Substitutions in a minibinder against a bacterial phosphatase domain

A tryptophan in a surface loop is the most distinctive residue of the site considered here, on a phosphotyrosine protein phosphatase I domain-containing protein from Pseudomonadota. The binder is an 83-residue helical miniprotein. All structures and binding effects described are computed predictions, not experimental observations.

Target sequence: MLHSVFAAALFLCTANSCRSILAEAVFNHLAPVSMRAVSAGSKPCGWVHPQSLKALARAGIEQTGLYSKSQEVHAQLQPDVVITLCDNAANEPCPAYFDQAFKAHWGLADPAAQQGSEEEINAVFDQTVQIIRARVERFLQLPFNKLDTSHCVNELKLIGEITLAM

Starting binder sequence: MTEKQQKVYDWYMNQDEEFEELFRYYYEENTPERGRELFERNILRSYQVARKEAGVELTDEEMEEVAEKLFDKLLEIYEEEER

A model of the two together, with the target as the first chain:
Amino acid sequence: MLHSVFAAALFLCTANSCRSILAEAVFNHLAPVSMRAVSAGSKPCGWVHPQSLKALARAGIEQTGLYSKSQEVHAQLQPDVVITLCDNAANEPCPAYFDQAFKAHWGLADPAAQQGSEEEINAVFDQTVQIIRARVERFLQLPFNKLDTSHCVNELKLIGEITLAM
Amino acid sequence: MTEKQQKVYDWYMNQDEEFEELFRYYYEENTPERGRELFERNILRSYQVARKEAGVELTDEEMEEVAEKLFDKLLEIYEEEER
């Protein structure tokens, strides 16, 4: 039973330019129309990282509508789950208006920190997209209507441990 | 532009290379008309960040003008680099 449960996910990073933007886009690409993700940052930088847009284009994922924004833009959203993607965001106080959400940490390396050739940077951004895809695919298979709170939190934690072996 | 508009404009123009690279992505990967539309839309949607950082409030129409001026200036810089 899904109709009492999940409608909105919120992905958080500090800058809201790379990891949380990628997660929002990948989620919305894979999810049924009844589910949506948004993203935000505690100190948003004010634009989407161009390498994020390039990586989404390479993956064939819609990028229309992505923008950098602060958490208060979503004060009225009432997300069902709030997922942090960087350690700084995980250690920051969560605004009170998100208190009702399940919380999880799906930590990712910062692809914007990668130095090197364009090919090396592309590879790191592409790898980040693929890890997010794997996590979101697993997330969308969870039987939320059958899990109690502690099992749901534990399943979300296990999803955050998914990486690509290669 | 007004003084308030200039503060927001200056905030964007003082950002690092990623902002100029964002312009290049939209401009080079689209027709000129579509690239302008996408760039300006991104700026307008992110205005709340610029407002907070610049410490001013603009109307939607004032911010639309700032976005247009940003695109025009970045295009001018881009064309000079291509000469």
């Amino acid at each position: 039973m899904l109709h009492s449960v999940f409608a909105a996910a919120l992905f958080l990073c500090t800058a809201n330019s790379c990891r949380s933007i990628l997660a929002e886009a990948v989620f919305n690409h894979l999810a049924p129309v009844s589910m949506r993700a948004v993203s935000a940052g505690s100190k948003p930088c004010g634009w989407v990282h161009p390498q994020s847009l390039k990586a989404l284009a390479r993956a064939g994922i819609e990028q229309t509508g992505l923008y950098s924004k602060s958490q208060e833009v979503h004060a009225q959203l009432q997300p069902d789950v709030v997922i942090t993607l960087c350690d700084n965001a995980a250690n920051e106080p969560c605004p009170a208006y998100f208190d009702q959400a399940f919380k999880a940490h799906w930590g990712l390396a910062d692809p914007a920190a990668q130095q090197g050739s364009e090919e090396e940077i592309n590879a790191v951004f592409d790898q980040t997209v693929q890890i997010i895809r794997a996590r979101v695919e697993r997330f969308l298979q969870l039987p939320f209507n059958k899990l109690d709170t502690s099992h749901c939190v534990n399943e979300l934690k296990l999803i955050g441990e998914i990486t690509l072996a290669m | 532009m007004t003084e308030k508009q200039q503060k927001v404009y200056d905030w964007y123009m003082n950002q690092d290379e990623e902002f100029e690279e964002l312009f290049r992505y939209y401009y080079e990967e689209n027709t000129p008309e579509r690239g302008r539309e996408l760039f300006e839309r991104n700026i307008l949607r992110s205005y709340q960040v610029a407002r907070k950082e610049a410490g001013v409030e603009l109307t939607d129409e004032e911010m639309e003008e700032v976005a247009e001026k940003l695109f025009d200036k970045l295009l001018e810089i881009y064309e000079e680099e291509e000469r």

At the start, the binder's second helix lies along target Trp47 and the helix bearing Pro50, Leu53 and Lys54. Its third helix meets the target loops around Gly46 and Tyr67. Each variant is built from, and compared with, the best design so far, called the incumbent.

(1) K73E reverses the charge of binder Lys73, a fourth-helix residue with no persistent target contact. The variant ranks level with the incumbent and is not kept. Glutamate is just as uninvolved, so charge here appears to matter little.

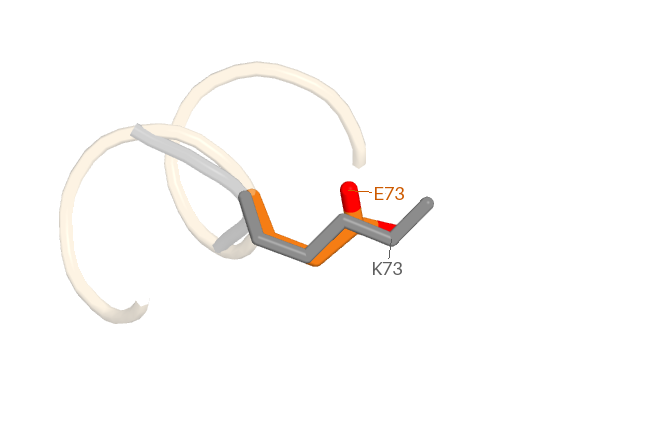
K73E, with no target residue near enough to draw; in close-ups the old side chain is gray, the new one orange and target residues blue. Here and below, any dashes link polar atoms that lie close in one sampled model; the text follows the consensus of the predictions, so the two can differ.

(2) E21F replaces second-helix Glu21, which rests against target Pro50, hydrogen-bonds to Gln51 and forms a salt bridge with Lys54. It is predicted to destabilize the complex severely, and no reliable binding arrangement emerges. Phenylalanine can make neither polar interaction, and its ring may be too bulky here.

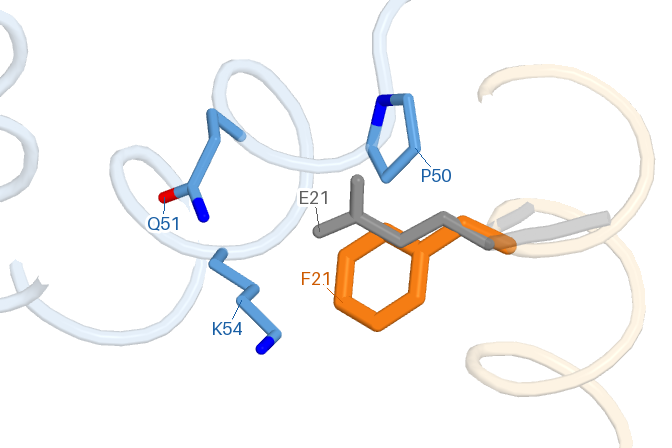
E21F with target Pro50, Gln51 and Lys54.

(3) E18R/K73E pairs the earlier charge reversal with replacement of second-helix Glu18, which touches and hydrogen-bonds to target His49. The variant ranks higher and becomes the incumbent, with both substitutions. Arg18 lies against target Trp47, His49 and Pro50. Binder Gln15 gains a hydrogen bond to Trp47, and binder Leu22 shifts from Trp47 to Pro50. Since K73E alone is neutral, the gain probably comes from arginine, whose long chain and flat guanidinium group suit ring surfaces.

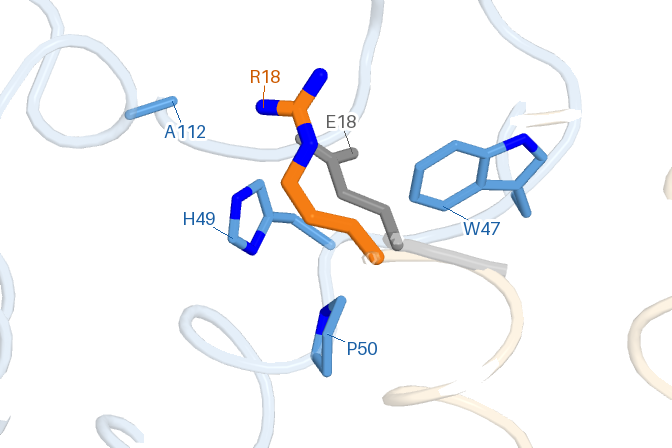
E18R with target Trp47, His49, Pro50 and Ala112.

(4) Q48H alters third-helix Gln48, which only grazes target Ser70 and Val73. This substitution is expected to help and is carried forward. Binder His48 sits against target Lys69 and Val73 and hydrogen-bonds to the Ser70 backbone, although binder Ser46 loses its bond to the target Gly46 backbone. A compact ring offering both a packing surface and polar nitrogens plausibly fits this edge better than a flexible amide.

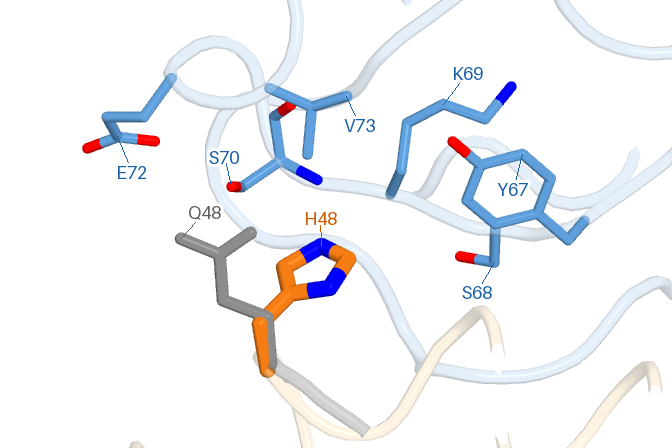
Q48H with target Tyr67, Ser68, Lys69, Ser70, Glu72 and Val73.

(5) E17G removes the side chain of Glu17, which lies in the loop before the binder's second helix and makes no lasting target contact. The variant ranks higher and is the new incumbent. Gly17 makes no contact either, but the interface adjusts. The binder's Arg18 backbone now hydrogen-bonds to target Trp47, while binder Phe19 and Leu38 reach target Gly46 and Thr64, respectively. Binder Gln15 lets go of Trp47, and Arg18 leaves target His49. Glycine's conformational freedom may let the start of the helix settle against the tryptophan.

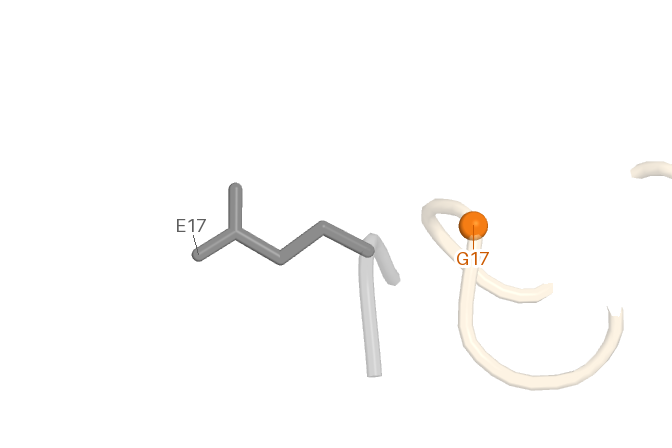
E17G, with no target residue close enough to be drawn.

(6) R18K/Y25M changes the second helix at Arg18, which holds target Trp47, and at Tyr25, which covers target Leu53 and Lys54 and hydrogen-bonds to Gln63. The pair ranks far lower and is discarded. Lys18 keeps both the packing and the backbone bond to Trp47, while Met25 touches target Pro50, Leu53 and Lys54 without bonding to Gln63. Losing the flat guanidinium group, the aromatic ring or both could be responsible; the effects cannot be separated.

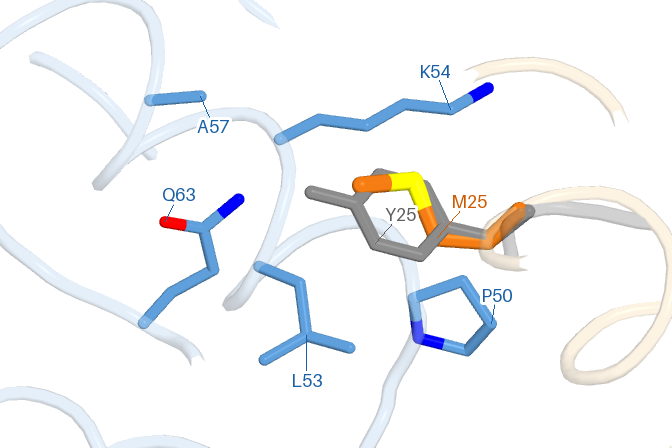
Y25M with target Pro50, Leu53, Lys54, Ala57 and Gln63.

(7) H48W/V49Y enlarges neighbors on the third helix. Binder His48 engages target Lys69, Ser70 and Val73, and binder Val49 rests on target Pro44 and Gly46. The predicted destabilization is large, and the incumbent stands. The binder cannot be placed with confidence. Crowding against the target loops is a likely cause, though either ring could be at fault.

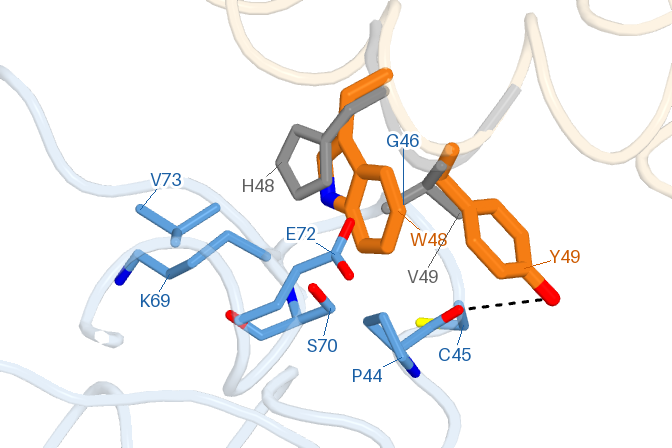
H48W/V49Y with target Pro44, Cys45, Gly46, Lys69, Ser70, Glu72 and Val73.

(8) R18D/N42L replaces binder Arg18, beside target Trp47, and third-helix Asn42, which hydrogen-bonds to the target Leu66 backbone. Together they are expected to hurt greatly and are dropped. The binder docks differently, with Asp18 against target Pro50 and Leu42 against Trp47. Aspartate lacks arginine's reach and leucine's side chain cannot hydrogen-bond, so either may undermine the earlier arrangement.

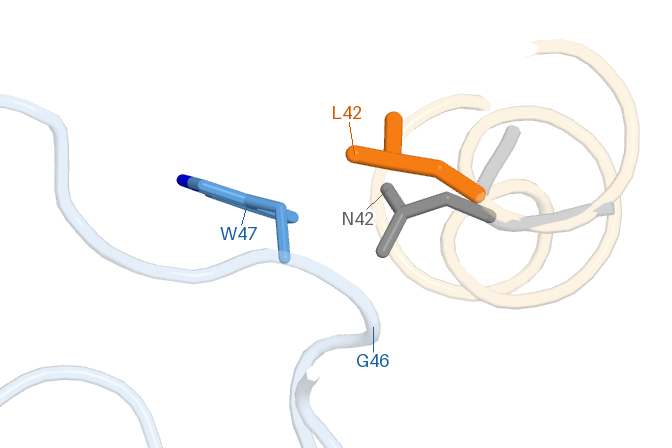
N42L with target Gly46 and Trp47, the old binder superimposed on the new pose.

(9) L22H acts on second-helix Leu22, which in the incumbent touches both target Trp47 and Pro50. The variant falls far lower in rank. His22 retains Trp47 but loses Pro50, suggesting that a flat, polar ring fills this nonpolar space less well than a branched aliphatic chain.

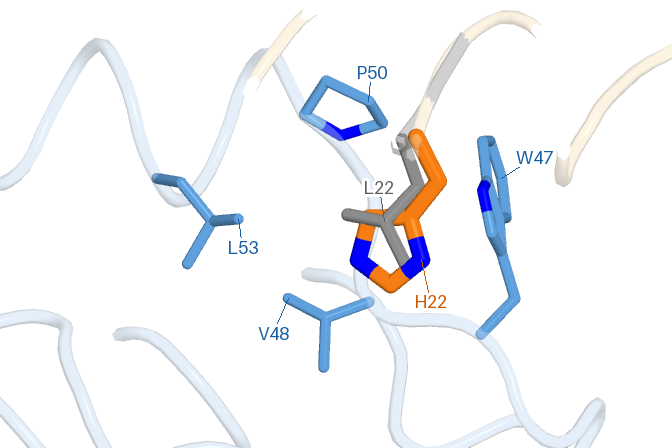
L22H with target Trp47, Val48, Pro50 and Leu53.

(10) Y25F removes the hydroxyl from binder Tyr25, which bonds to target Gln63 and lies across Leu53 and Lys54. The ranking is essentially unchanged, and tyrosine stays. Phe25 preserves the Leu53 and Lys54 contacts, while the Gln63 bond disappears and binder Phe19 loses target Gly46. The hydrogen bond thus seems dispensable when the ring remains, making its loss an unlikely sole explanation for variant 6.

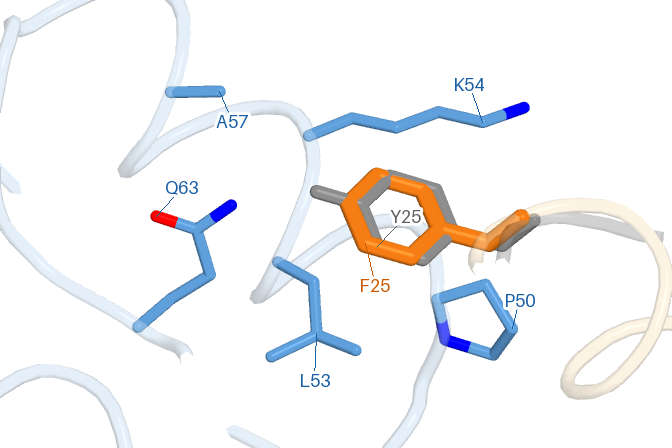
Y25F with target Pro50, Leu53, Lys54, Ala57 and Gln63.

(11) R18A truncates binder Arg18, which meets target Trp47 through packing and a backbone hydrogen bond. This is predicted to destabilize the complex strongly and is set aside. Ala18 still touches Trp47, but the bond is gone, even though alanine has the same backbone atoms. Binder Glu21 and Leu22 both lose target Pro50, and Leu22 also loses Trp47. Arginine's side chain apparently helps seat this whole stretch of helix.

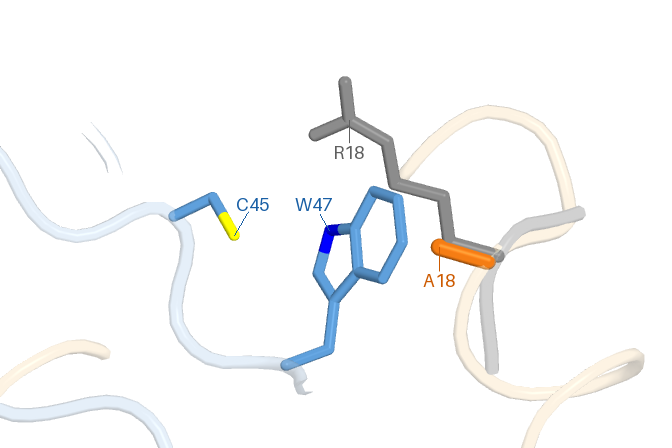
R18A with target Cys45 and Trp47.

(12) S46F replaces third-helix Ser46, which in the incumbent sits against target Gly46 and again hydrogen-bonds to its backbone. The variant ranks far lower, and its position on the target is uncertain. Glycine allows a helix to approach closely, probably leaving room for a small hydroxyl-bearing side chain but not a phenyl ring.

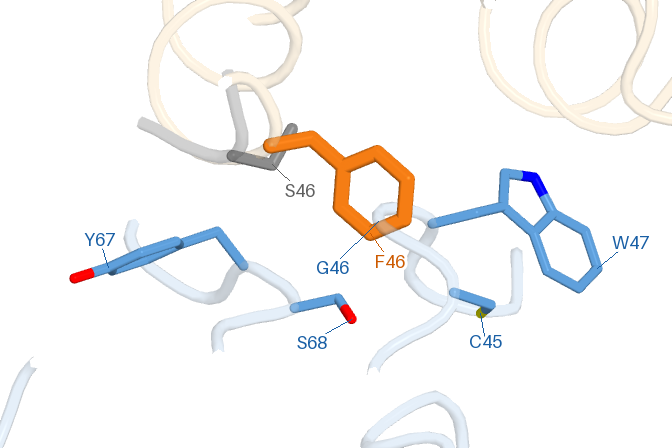
S46F with target Cys45, Gly46, Trp47, Tyr67 and Ser68, the variant superimposed on the earlier design's pose.

(13) N42D converts the amide of binder Asn42, hydrogen-bonded to the target Leu66 backbone, into a similarly sized carboxylate. The substitution is expected to hurt substantially and is not adopted. Asp42 only brushes Leu66, and binder Leu38 loses target Thr64. Asparagine likely donates its hydrogen bond to a backbone carbonyl, which a charged aspartate cannot do.

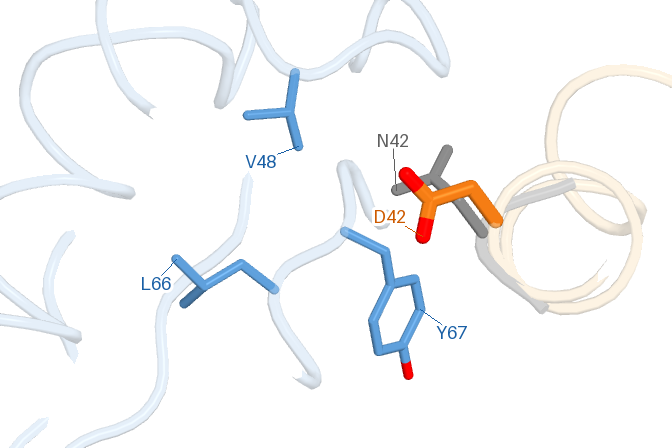
N42D with target Val48, Leu66 and Tyr67.

(14) F19N exchanges second-helix Phe19, which lies against target Gly46 and Trp47, for a small polar residue. The variant ranks lower than the incumbent. Asn19 keeps only marginal contact with Trp47, so the cost probably reflects lost nonpolar coverage of this loop.

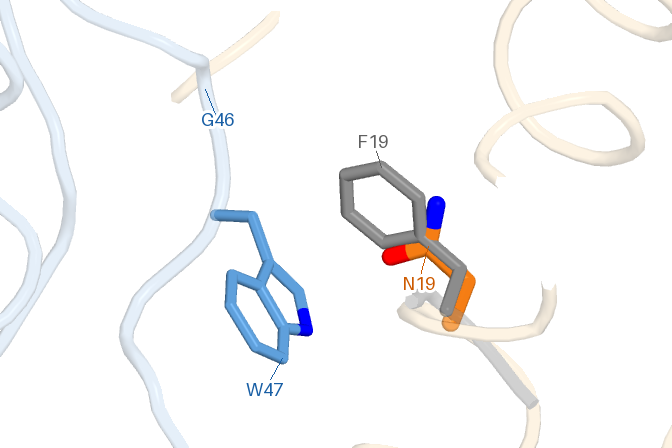
F19N with target Gly46 and Trp47.

(15) R45F replaces third-helix Arg45, which rests against target Tyr67 and, in the incumbent, hydrogen-bonds to the Gly65 backbone. It is predicted to destabilize the complex, so arginine remains. Phe45 keeps the Tyr67 contact but not the bond, and binder Leu38 loses target Thr64. Binder Tyr25 gains packing against target Gln63 and a bond to the Leu53 backbone, apparently without compensating. Arginine likely suits this spot because it can both pack and donate hydrogen bonds.

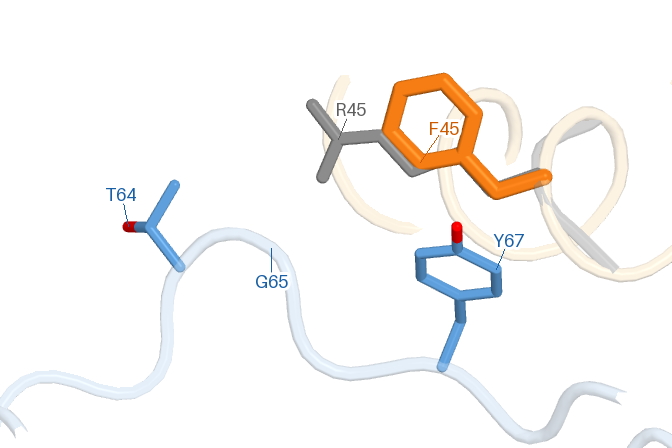
R45F with target Thr64, Gly65 and Tyr67.

The best design overall is variant 5, carrying E17G/E18R/Q48H/K73E. It ranks far higher than the starting binder, and its interface is predicted with confidence.

Final binder sequence: MTEKQQKVYDWYMNQDGRFEELFRYYYEENTPERGRELFERNILRSYHVARKEAGVELTDEEMEEVAEKLFDELLEIYEEEER

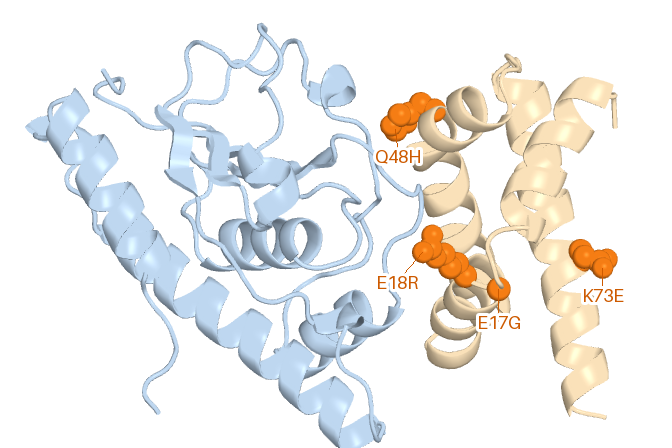
The final complex, with the target pale blue, the binder pale orange and side chains that differ from the start shown as orange spheres.

For this target, the predictions favor a binder that surrounds target Trp47 and Pro50, using arginine at binder position 18, a large nonpolar residue at 19 and leucine at 22, with glycine at 17 just ahead of the helix. Glutamate is preferred to phenylalanine at 21, although its initial polar contacts do not persist in the final model. Tyrosine and phenylalanine serve about equally at 25, over target Leu53 and Lys54.

Along the third helix, the predictions favor side chains that hydrogen-bond to the target's loop backbone: Asn42 to target Leu66, Arg45 to Gly65, Ser46 to Gly46 and His48 to Ser70. Changes to avoid are truncation at binder position 18, polar replacements at 19 or 22, a carboxylate at 42, phenylalanine at 21, 45 or 46, and large aromatics at 48 and 49 together. Charge at position 73, away from the interface, appears unimportant.